# Designing a minibinder against a Nostocales toxin, edit by edit

The target chain ends in a tyrosine, an aromatic side chain with a polar tip, on a loop at the edge of the binding site. Nearby, a strand offers a lysine, and other loops add an arginine and a glutamate. Between these charges lie greasy patches of leucine and valine. A binder here has to cover the grease and answer the charges.

The target is a cytotoxic translational repressor of a toxin-antitoxin stability system, from Nostocales; the chain shown may be one domain of it.

Target sequence: MSYQVQVLSTAVQQIERLNSQVQQQVMKKLEDLASNPIPEGARNLAVGENLYLVVINEYRIVYHIQEQDLLITVTKVAHSQDY

The binder is an 89-residue minibinder that meets the target mainly through its helices 2 and 5.

Starting design: MSIRERVREFKRRPFNPDRRILFSLILDVMEDASDEDLEVGFRVLELLASGSSAAEELLRENEERFRRAIKDPESFELFLAAVRYLLSQ

Folding the sequences together gives this model.
């Protein structure tokens, strides 16, 4: 069972501003989320509303899960200081 | 002060980290909204930040406005998810 992952335009822009190594790490994490949407270490940012946060080094990926549609929407990718 | 300046100042307020993320998320999905629509969305945000029960009513009165202003359906669902959570706090 695999989720479709889409990235909001603002999050795309945030990813594009990262250096290429960080971009690759982010893309790998998004790929992993498609098959394991709530991995170990994921934090439920808004209980009951399916908003989650995962961490890569100093960066945070915020995403929304719509279980009925098997859809993950990536909403923010930013350095922890930019929140 | 313009709405865009007020939004910028709002993002700098010392909310706890999770609330700041949720407010920022709501504002991001309205980034391309008209200033008029953003005024209404920002009013909802201000009421949520102050803990006012009026936030829920204002949201309901303007649901079609927000649906139109947030053209991407997934972004609208995200908007609702964030606001509903903040209302429950």
């Amino acid at each position: 069972m695999s989720y479709q992952v889409q990235v909001l335009s603002t999050a795309v822009q945030q990813i594009e501003r990262l250096n290429s190594q960080v971009q690759q790490q982010v893309m790998k994490k998004l790929e992993d989320l498609a098959s394991n949407p709530i991995p170990e270490g994921a934090r439920n940012l808004a209980v009951g509303e399916n908003l989650y946060l995962v961490v890569i080094n100093e960066y945070r990926i915020v995403y929304h899960i719509q279980e009925q549609d098997l859809l993950i929407t990536v909403t923010k990718v930013a350095h922890s200081q930019d929140y | 002060m313009s709405i865009r300046e007020r939004v910028r100042e709002f993002k700098r307020r010392p909310f706890n980290p999770d609330r700041r993320i949720l407010f920022s998320l709501i504002l991001d999905v309205m980034e391309d909204a008209s200033d008029e629509d953003l005024e209404v969305g920002f009013r909802v945000l201000e009421l949520l930040a102050s803990g006012s029960s009026a936030a829920e009513e204002l949201l309901r009165e303007n649901e079609e406005r927000f649906r139109r202003a947030i053209k991407d359906p997934e972004s609208f669902e995200l908007f609702l998810a964030a606001v509903r959570y903040l209302l429950s706090q």

Structures and outcomes alike are computed, not measured: each edit is judged by how a structure prediction model scores the interface. Every trial edits the parent, the best design so far.

## Trial 1: L25V and R84Q

This trial makes two edits, L25V in helix 2 and R84Q in helix 5. Together they bring a predicted loss, and the parent stays. In the parent, L25 sits against the target's L51 and T75, while R84 only grazes E49. The model finds no reliable placement for the edited design, so its new contacts can't be read. Valine is smaller than leucine and may fill the L51 patch less well, but the pair can't be separated.

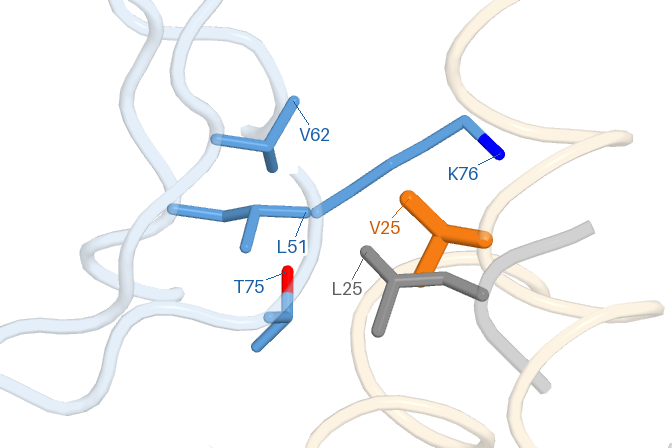
L25V beside the target's L51, V62, T75 and K76, with the old side chain in gray, the new one in orange and the target's residues in blue. Each close-up shows one of several predicted models, with close polar atoms joined by dashes; the discussion ignores those that don't recur across predictions.

## Trial 2: E74Q

The edit E74Q is in helix 5. Predicted affinity is about level with the parent's, which is kept. E74 rests on the target's Q6 and L71; Q74 makes only light contact with Q6, Q66, L71 and T73. Glutamine is nearly the same size as glutamate but uncharged, and no charged target residue is among these contacts, which may be why so little changes.

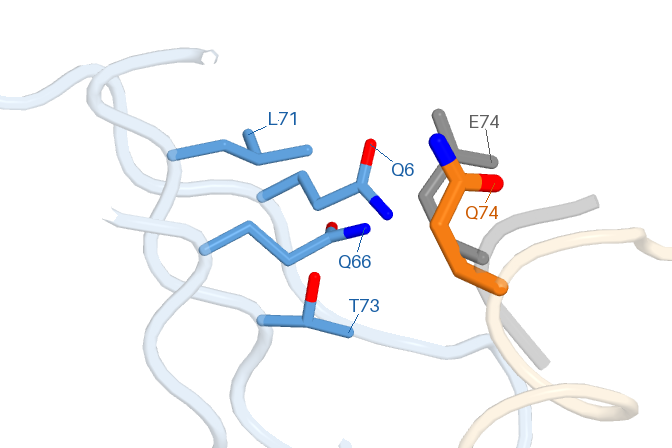
E74Q beside the target's Q6, Q66, L71 and T73.

## Trial 3: I21W and R84K

Here I21W in helix 2 is paired with R84K in helix 5. The design scores below the parent, which remains in place. I21 nestles against the target's L45 and Y83, and R84 is at the fringe near E49. The edited interface isn't predicted with confidence. Tryptophan is much bulkier than isoleucine and may not fit the space, though R84K could share the blame.

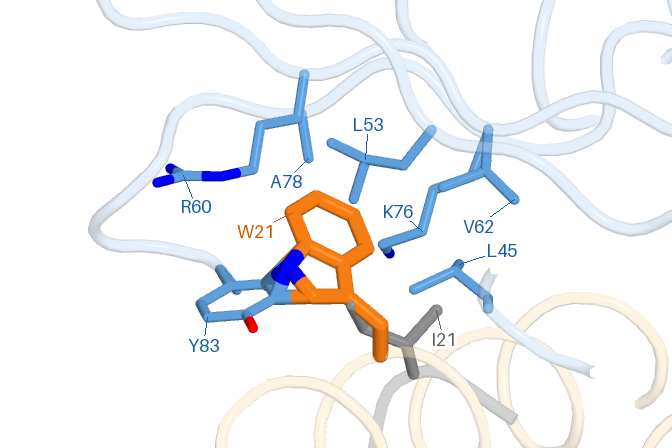
I21W beside the target's L45, L53, R60, V62, K76, A78 and Y83.

## Trial 4: E74H and Y85L

Both edits, E74H and Y85L, fall in helix 5. The model rates the result less likely to bind, so the parent is unchanged. E74 had been lying against the target's Q6 and L71, and Y85 against A46 and V47. No dependable new pose replaces those contacts. Leucine lacks tyrosine's aromatic ring and may cover the A46 and V47 loop less fully, but the histidine arrived at the same time.

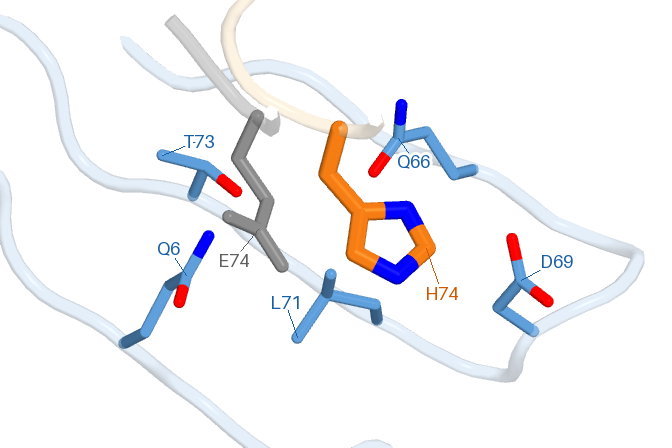
E74H beside the target's Q6, Q66, D69, L71 and T73.

## Trial 5: L78F

L78F is a single edit in helix 5. Predicted binding is weaker, and the parent carries on. L78 touches the target's L8, H64 and T75, a mixed patch of greasy and polar surface. With phenylalanine the model no longer commits to a pose. Both side chains are hydrophobic, so size is the likelier problem: the larger, flat ring may not fit where leucine did.

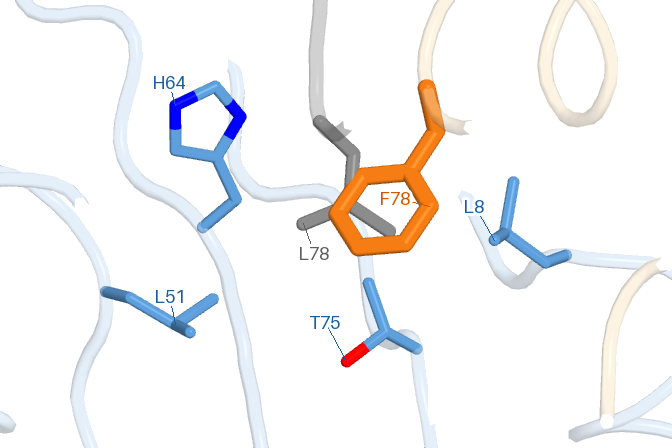
L78F beside the target's L8, L51, H64 and T75.

## Trial 6: L25M and Y85L

This trial joins L25M in helix 2 to Y85L in helix 5. It ends in a predicted loss, leaving the parent as it was. L25 covers the target's L51 and T75; Y85 covers A46 and V47. The edited pose is too uncertain to show what replaces them. Methionine is hydrophobic but more flexible than leucine, and losing the tyrosine ring may also cost contact. The trial can't say which matters more.

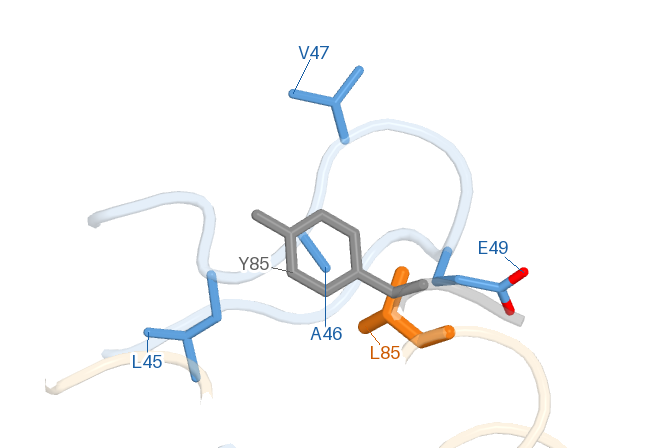
Y85L beside the target's L45, A46, V47 and E49.

## Trial 7: L22M

L22M is an edit in helix 2. It leaves the predicted affinity essentially where it was, and the parent is retained. L22 sits on the target's L45, while M22 covers both L45 and L51. Both side chains are hydrophobic and of similar size, so either seems to suit this greasy patch, and the extra contact brings no visible benefit.

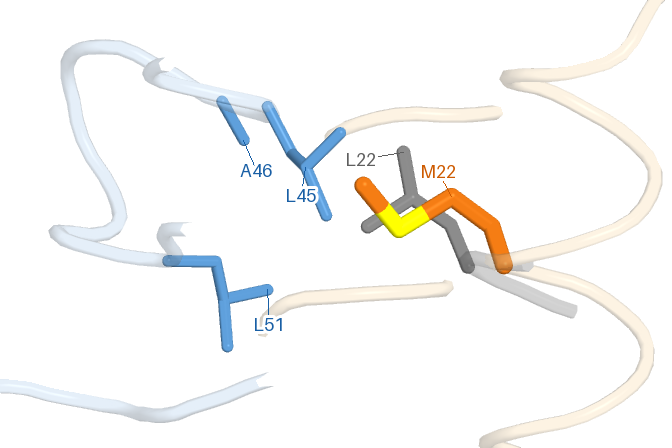
L22M beside the target's L45, A46 and L51.

## Trial 8: E77Q

The edit E77Q removes a negative charge from helix 5. By the model, the design is as likely to bind as the parent, which stays. E77 only skims the target's H64 and Q66, and Q77 has no lasting contact. Elsewhere, L25 picks up contact with K76. A side chain this loosely engaged probably has little to lose.

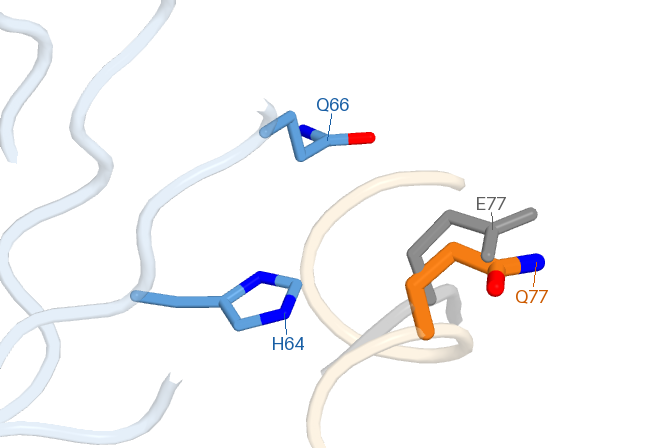
E77Q beside the target's H64 and Q66.

## Trial 9: V29F and E74Q

V29F in helix 2 is combined with E74Q in helix 5. The result is a large predicted gain, and this design becomes the new parent. V29 barely reached the target's L8; F29 lies firmly against it. Q74 now hydrogen-bonds to Q6 and T73 and also touches L8. S24 gains contact with Y83 and D28 with K76, while L78 loses T75.

E74Q alone changed little in Trial 2, so the gain probably needs F29, whose larger hydrophobic ring can cover more of L8. Whether F29 would do as well without Q74 is untested.

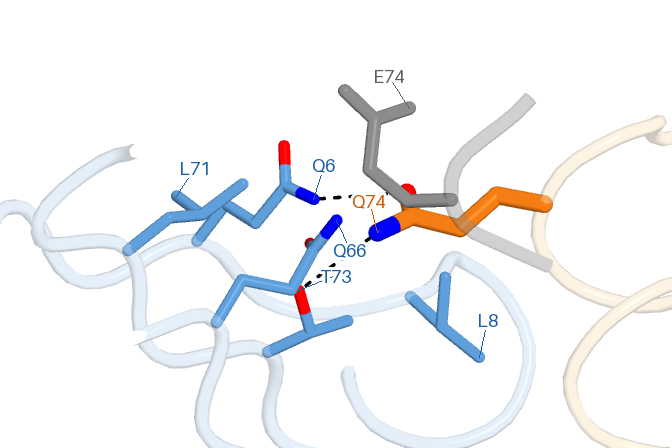
E74Q beside the target's Q6, L8, Q66, L71 and T73.

## Trial 10: S24R

S24R puts a long, positively charged side chain in helix 2. Predicted affinity decreases sharply, and the parent from Trial 9 stands. S24 hydrogen-bonds to the target's K76 and touches Y83. R24 gives up K76, turning to D82 and Y83 with a hydrogen bond to the backbone of D82. The new contacts don't make up for the old; arginine and lysine are both positive, so they likely repel.

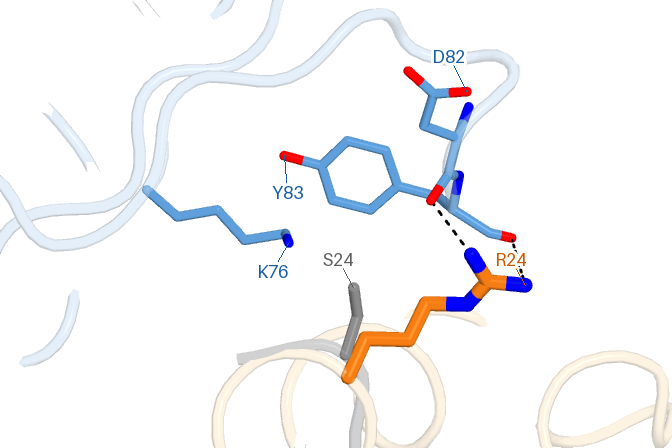
S24R beside the target's K76, D82 and Y83.

## Trial 11: I21L

I21L swaps one hydrophobic side chain for another in helix 2. The design scores above its parent and replaces it. I21 met the target's L45 and Y83; L21 meets those and also L53, V62 and K76. R20 gains a hydrogen bond to the backbone of Y83, while D28 and Q74 each lose a packing contact. The two side chains are the same size but branch differently, and leucine's shape appears to reach more of the greasy patch.

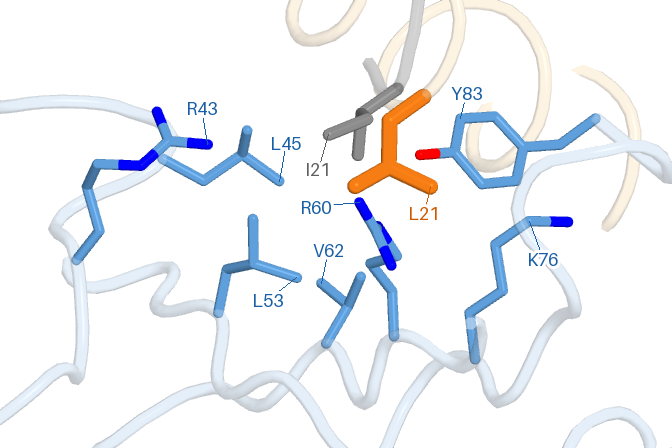
I21L beside the target's R43, L45, L53, R60, V62, K76 and Y83.

## Trial 12: S24D

S24D places a negative charge in helix 2. The model predicts weaker binding, so the I21L design remains the parent. S24 hydrogen-bonds to the target's K76 and rests on Y83. D24 stays on Y83, and its hydrogen bond goes there too, leaving K76. An acid might be expected to suit a lysine, yet no such contact forms; the lost K76 bond is the likelier cause.

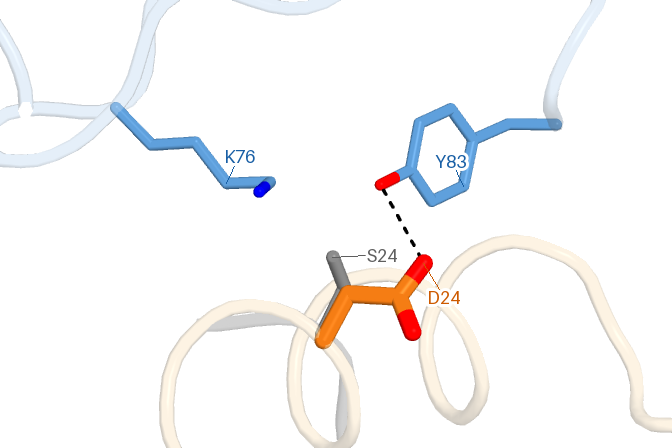
S24D beside the target's K76 and Y83.

## Trial 13: S24A and R84Q

S24A in helix 2 comes with R84Q in helix 5. Together they cause a large predicted loss, and the parent holds. A24 still touches the target's Y83 but can't keep the hydrogen bond to K76, and Q84 loses R84's salt bridge with E49. D18 and L22 also come away from L45, and F29 from L8. Two polar links vanish at once, which may loosen the whole interface, but their shares can't be told apart.

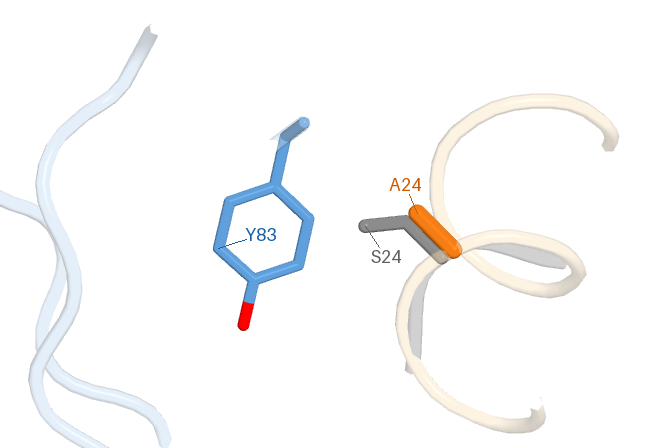
S24A beside the target's Y83, with the old binder laid onto the new pose.

## Trial 14: R20K and L27A

Both edits, R20K and L27A, are in helix 2. Predicted binding is about as strong as before, and the parent is kept. R20 hydrogen-bonds to the backbone of the target's Y83 and lies against its side chain; K20 does both as well. Position 27 has no steady target contact before or after. Lysine keeps arginine's positive charge and long reach, which is probably enough here.

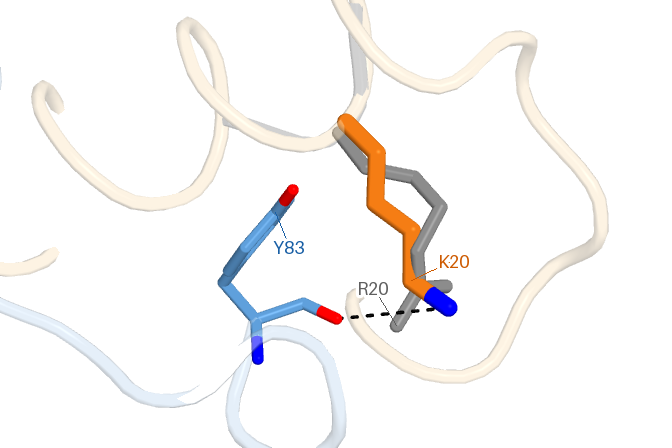
R20K beside the target's Y83.

## Trial 15: D18E and A81E

D18E in helix 2 is tried with A81E in helix 5. The design falls far below the parent in predicted affinity and is set aside. D18 forms a salt bridge with the target's R43 and packs against L45, but E18 only brushes L45. A81 sits against E49; E81 has just faint contact with V47 and G48. A second acid near E49 may be repelled, and the R43 salt bridge is gone, so either edit could be at fault.

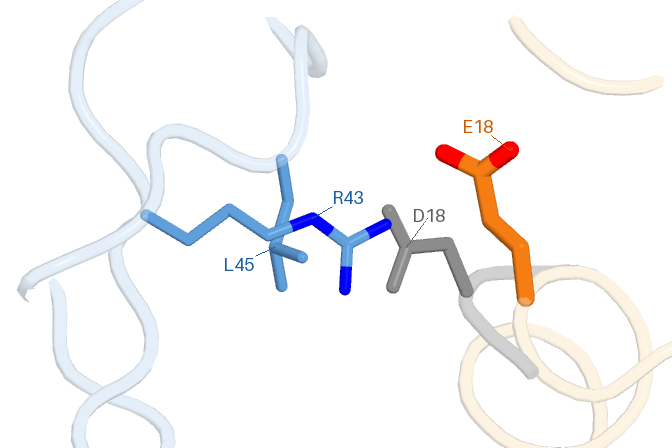
D18E beside the target's R43 and L45.

## Trial 16: D18K

D18K reverses the charge at position 18 in helix 2. A predicted loss follows, and the parent is unchanged. K18 still covers the target's L45, but the salt bridge with R43 is lost, as expected when two positive charges face each other. R20 also loses its hydrogen bond to the backbone of Y83, and L21 its contact with L53.

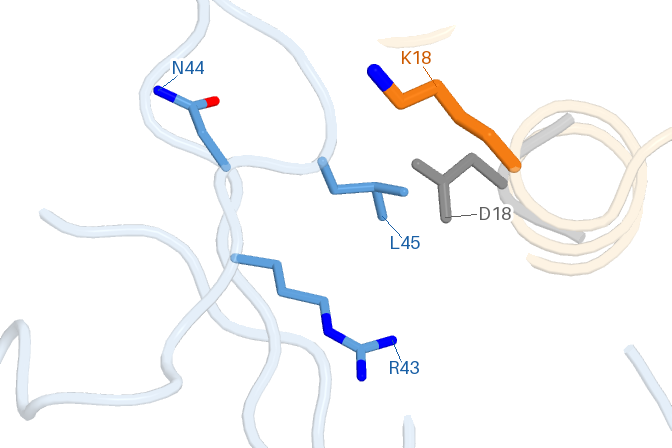
D18K beside the target's R43, N44 and L45.

## Trial 17: R20M and A81E

R20M in helix 2 accompanies A81E in helix 5. This pair is much less likely to bind, by the model, and the parent stays. M20 still lies on the target's Y83 but can't make R20's hydrogen bond to its backbone. E81 trades contact with E49 for a light touch on V47 and G48. Losing a polar link and adding an acid near E49 could both hurt, and the trial doesn't divide the cost.

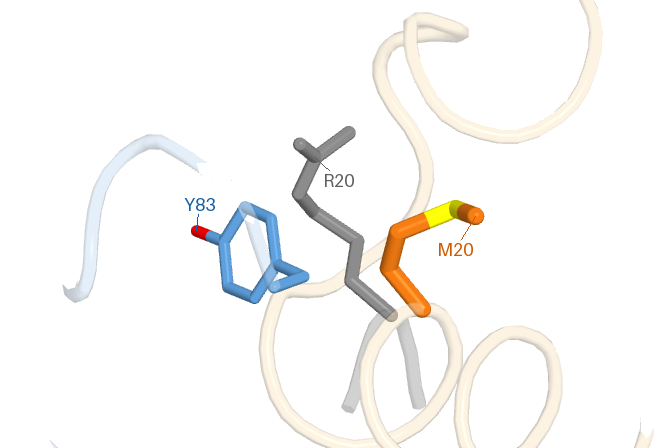
R20M beside the target's Y83.

## Trial 18: E77K

E77K flips a charge in helix 5. The predicted score barely moves, and the parent is retained. Neither E77 nor K77 has a steady contact with the target, so the side chain probably sits too far out for its charge to matter.

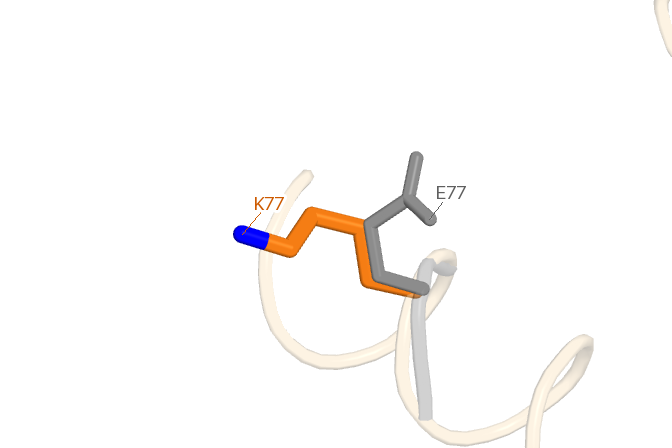
E77K, with no target residue close enough to be drawn.

## The final design

The best design overall is the one from Trial 11. It differs from the start by I21L, V29F and E74Q, and its predicted binding is far stronger.

Final design: MSIRERVREFKRRPFNPDRRLLFSLILDFMEDASDEDLEVGFRVLELLASGSSAAEELLRENEERFRRAIKDPQSFELFLAAVRYLLSQ

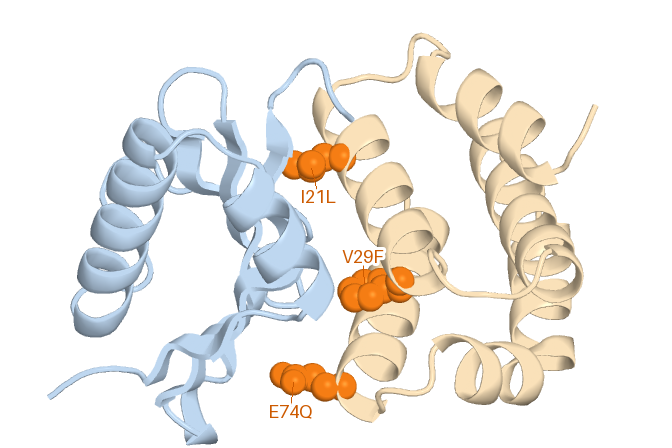
The whole final complex, with the target in pale blue, the binder in pale orange and the side chains that differ from the start as orange spheres.

## What this target wants from a binder

The predictions favor a helix 2 that is greasy in the middle and polar around it. Position 21 does best with leucine, spread over the target's L45, L53 and V62. Position 22 accepts leucine or methionine. Position 29 appears to want a large aromatic side chain over L8, though phenylalanine was tried only with E74Q.

Around that core, position 18 favors aspartate, which pairs with R43; lysine loses that link, and so did glutamate, in a paired trial. Position 24 favors serine, small and able to hydrogen-bond to K76; every replacement lost that bond and scored lower. Position 20 seems to need a long, positive side chain that can bond to the backbone of Y83, as arginine and lysine do.

On helix 5, leucine suits position 78 better than phenylalanine. Tyrosine at 85, arginine at 84 and alanine at 81 look worth keeping, as does leucine at 25 on helix 2, but their replacements were tested only in pairs. Position 77 tolerates a change of charge.

What to avoid, then, is positive charge facing R43 or K76, probably an acid beside E49, and any swap that gives up a polar link for nothing in return.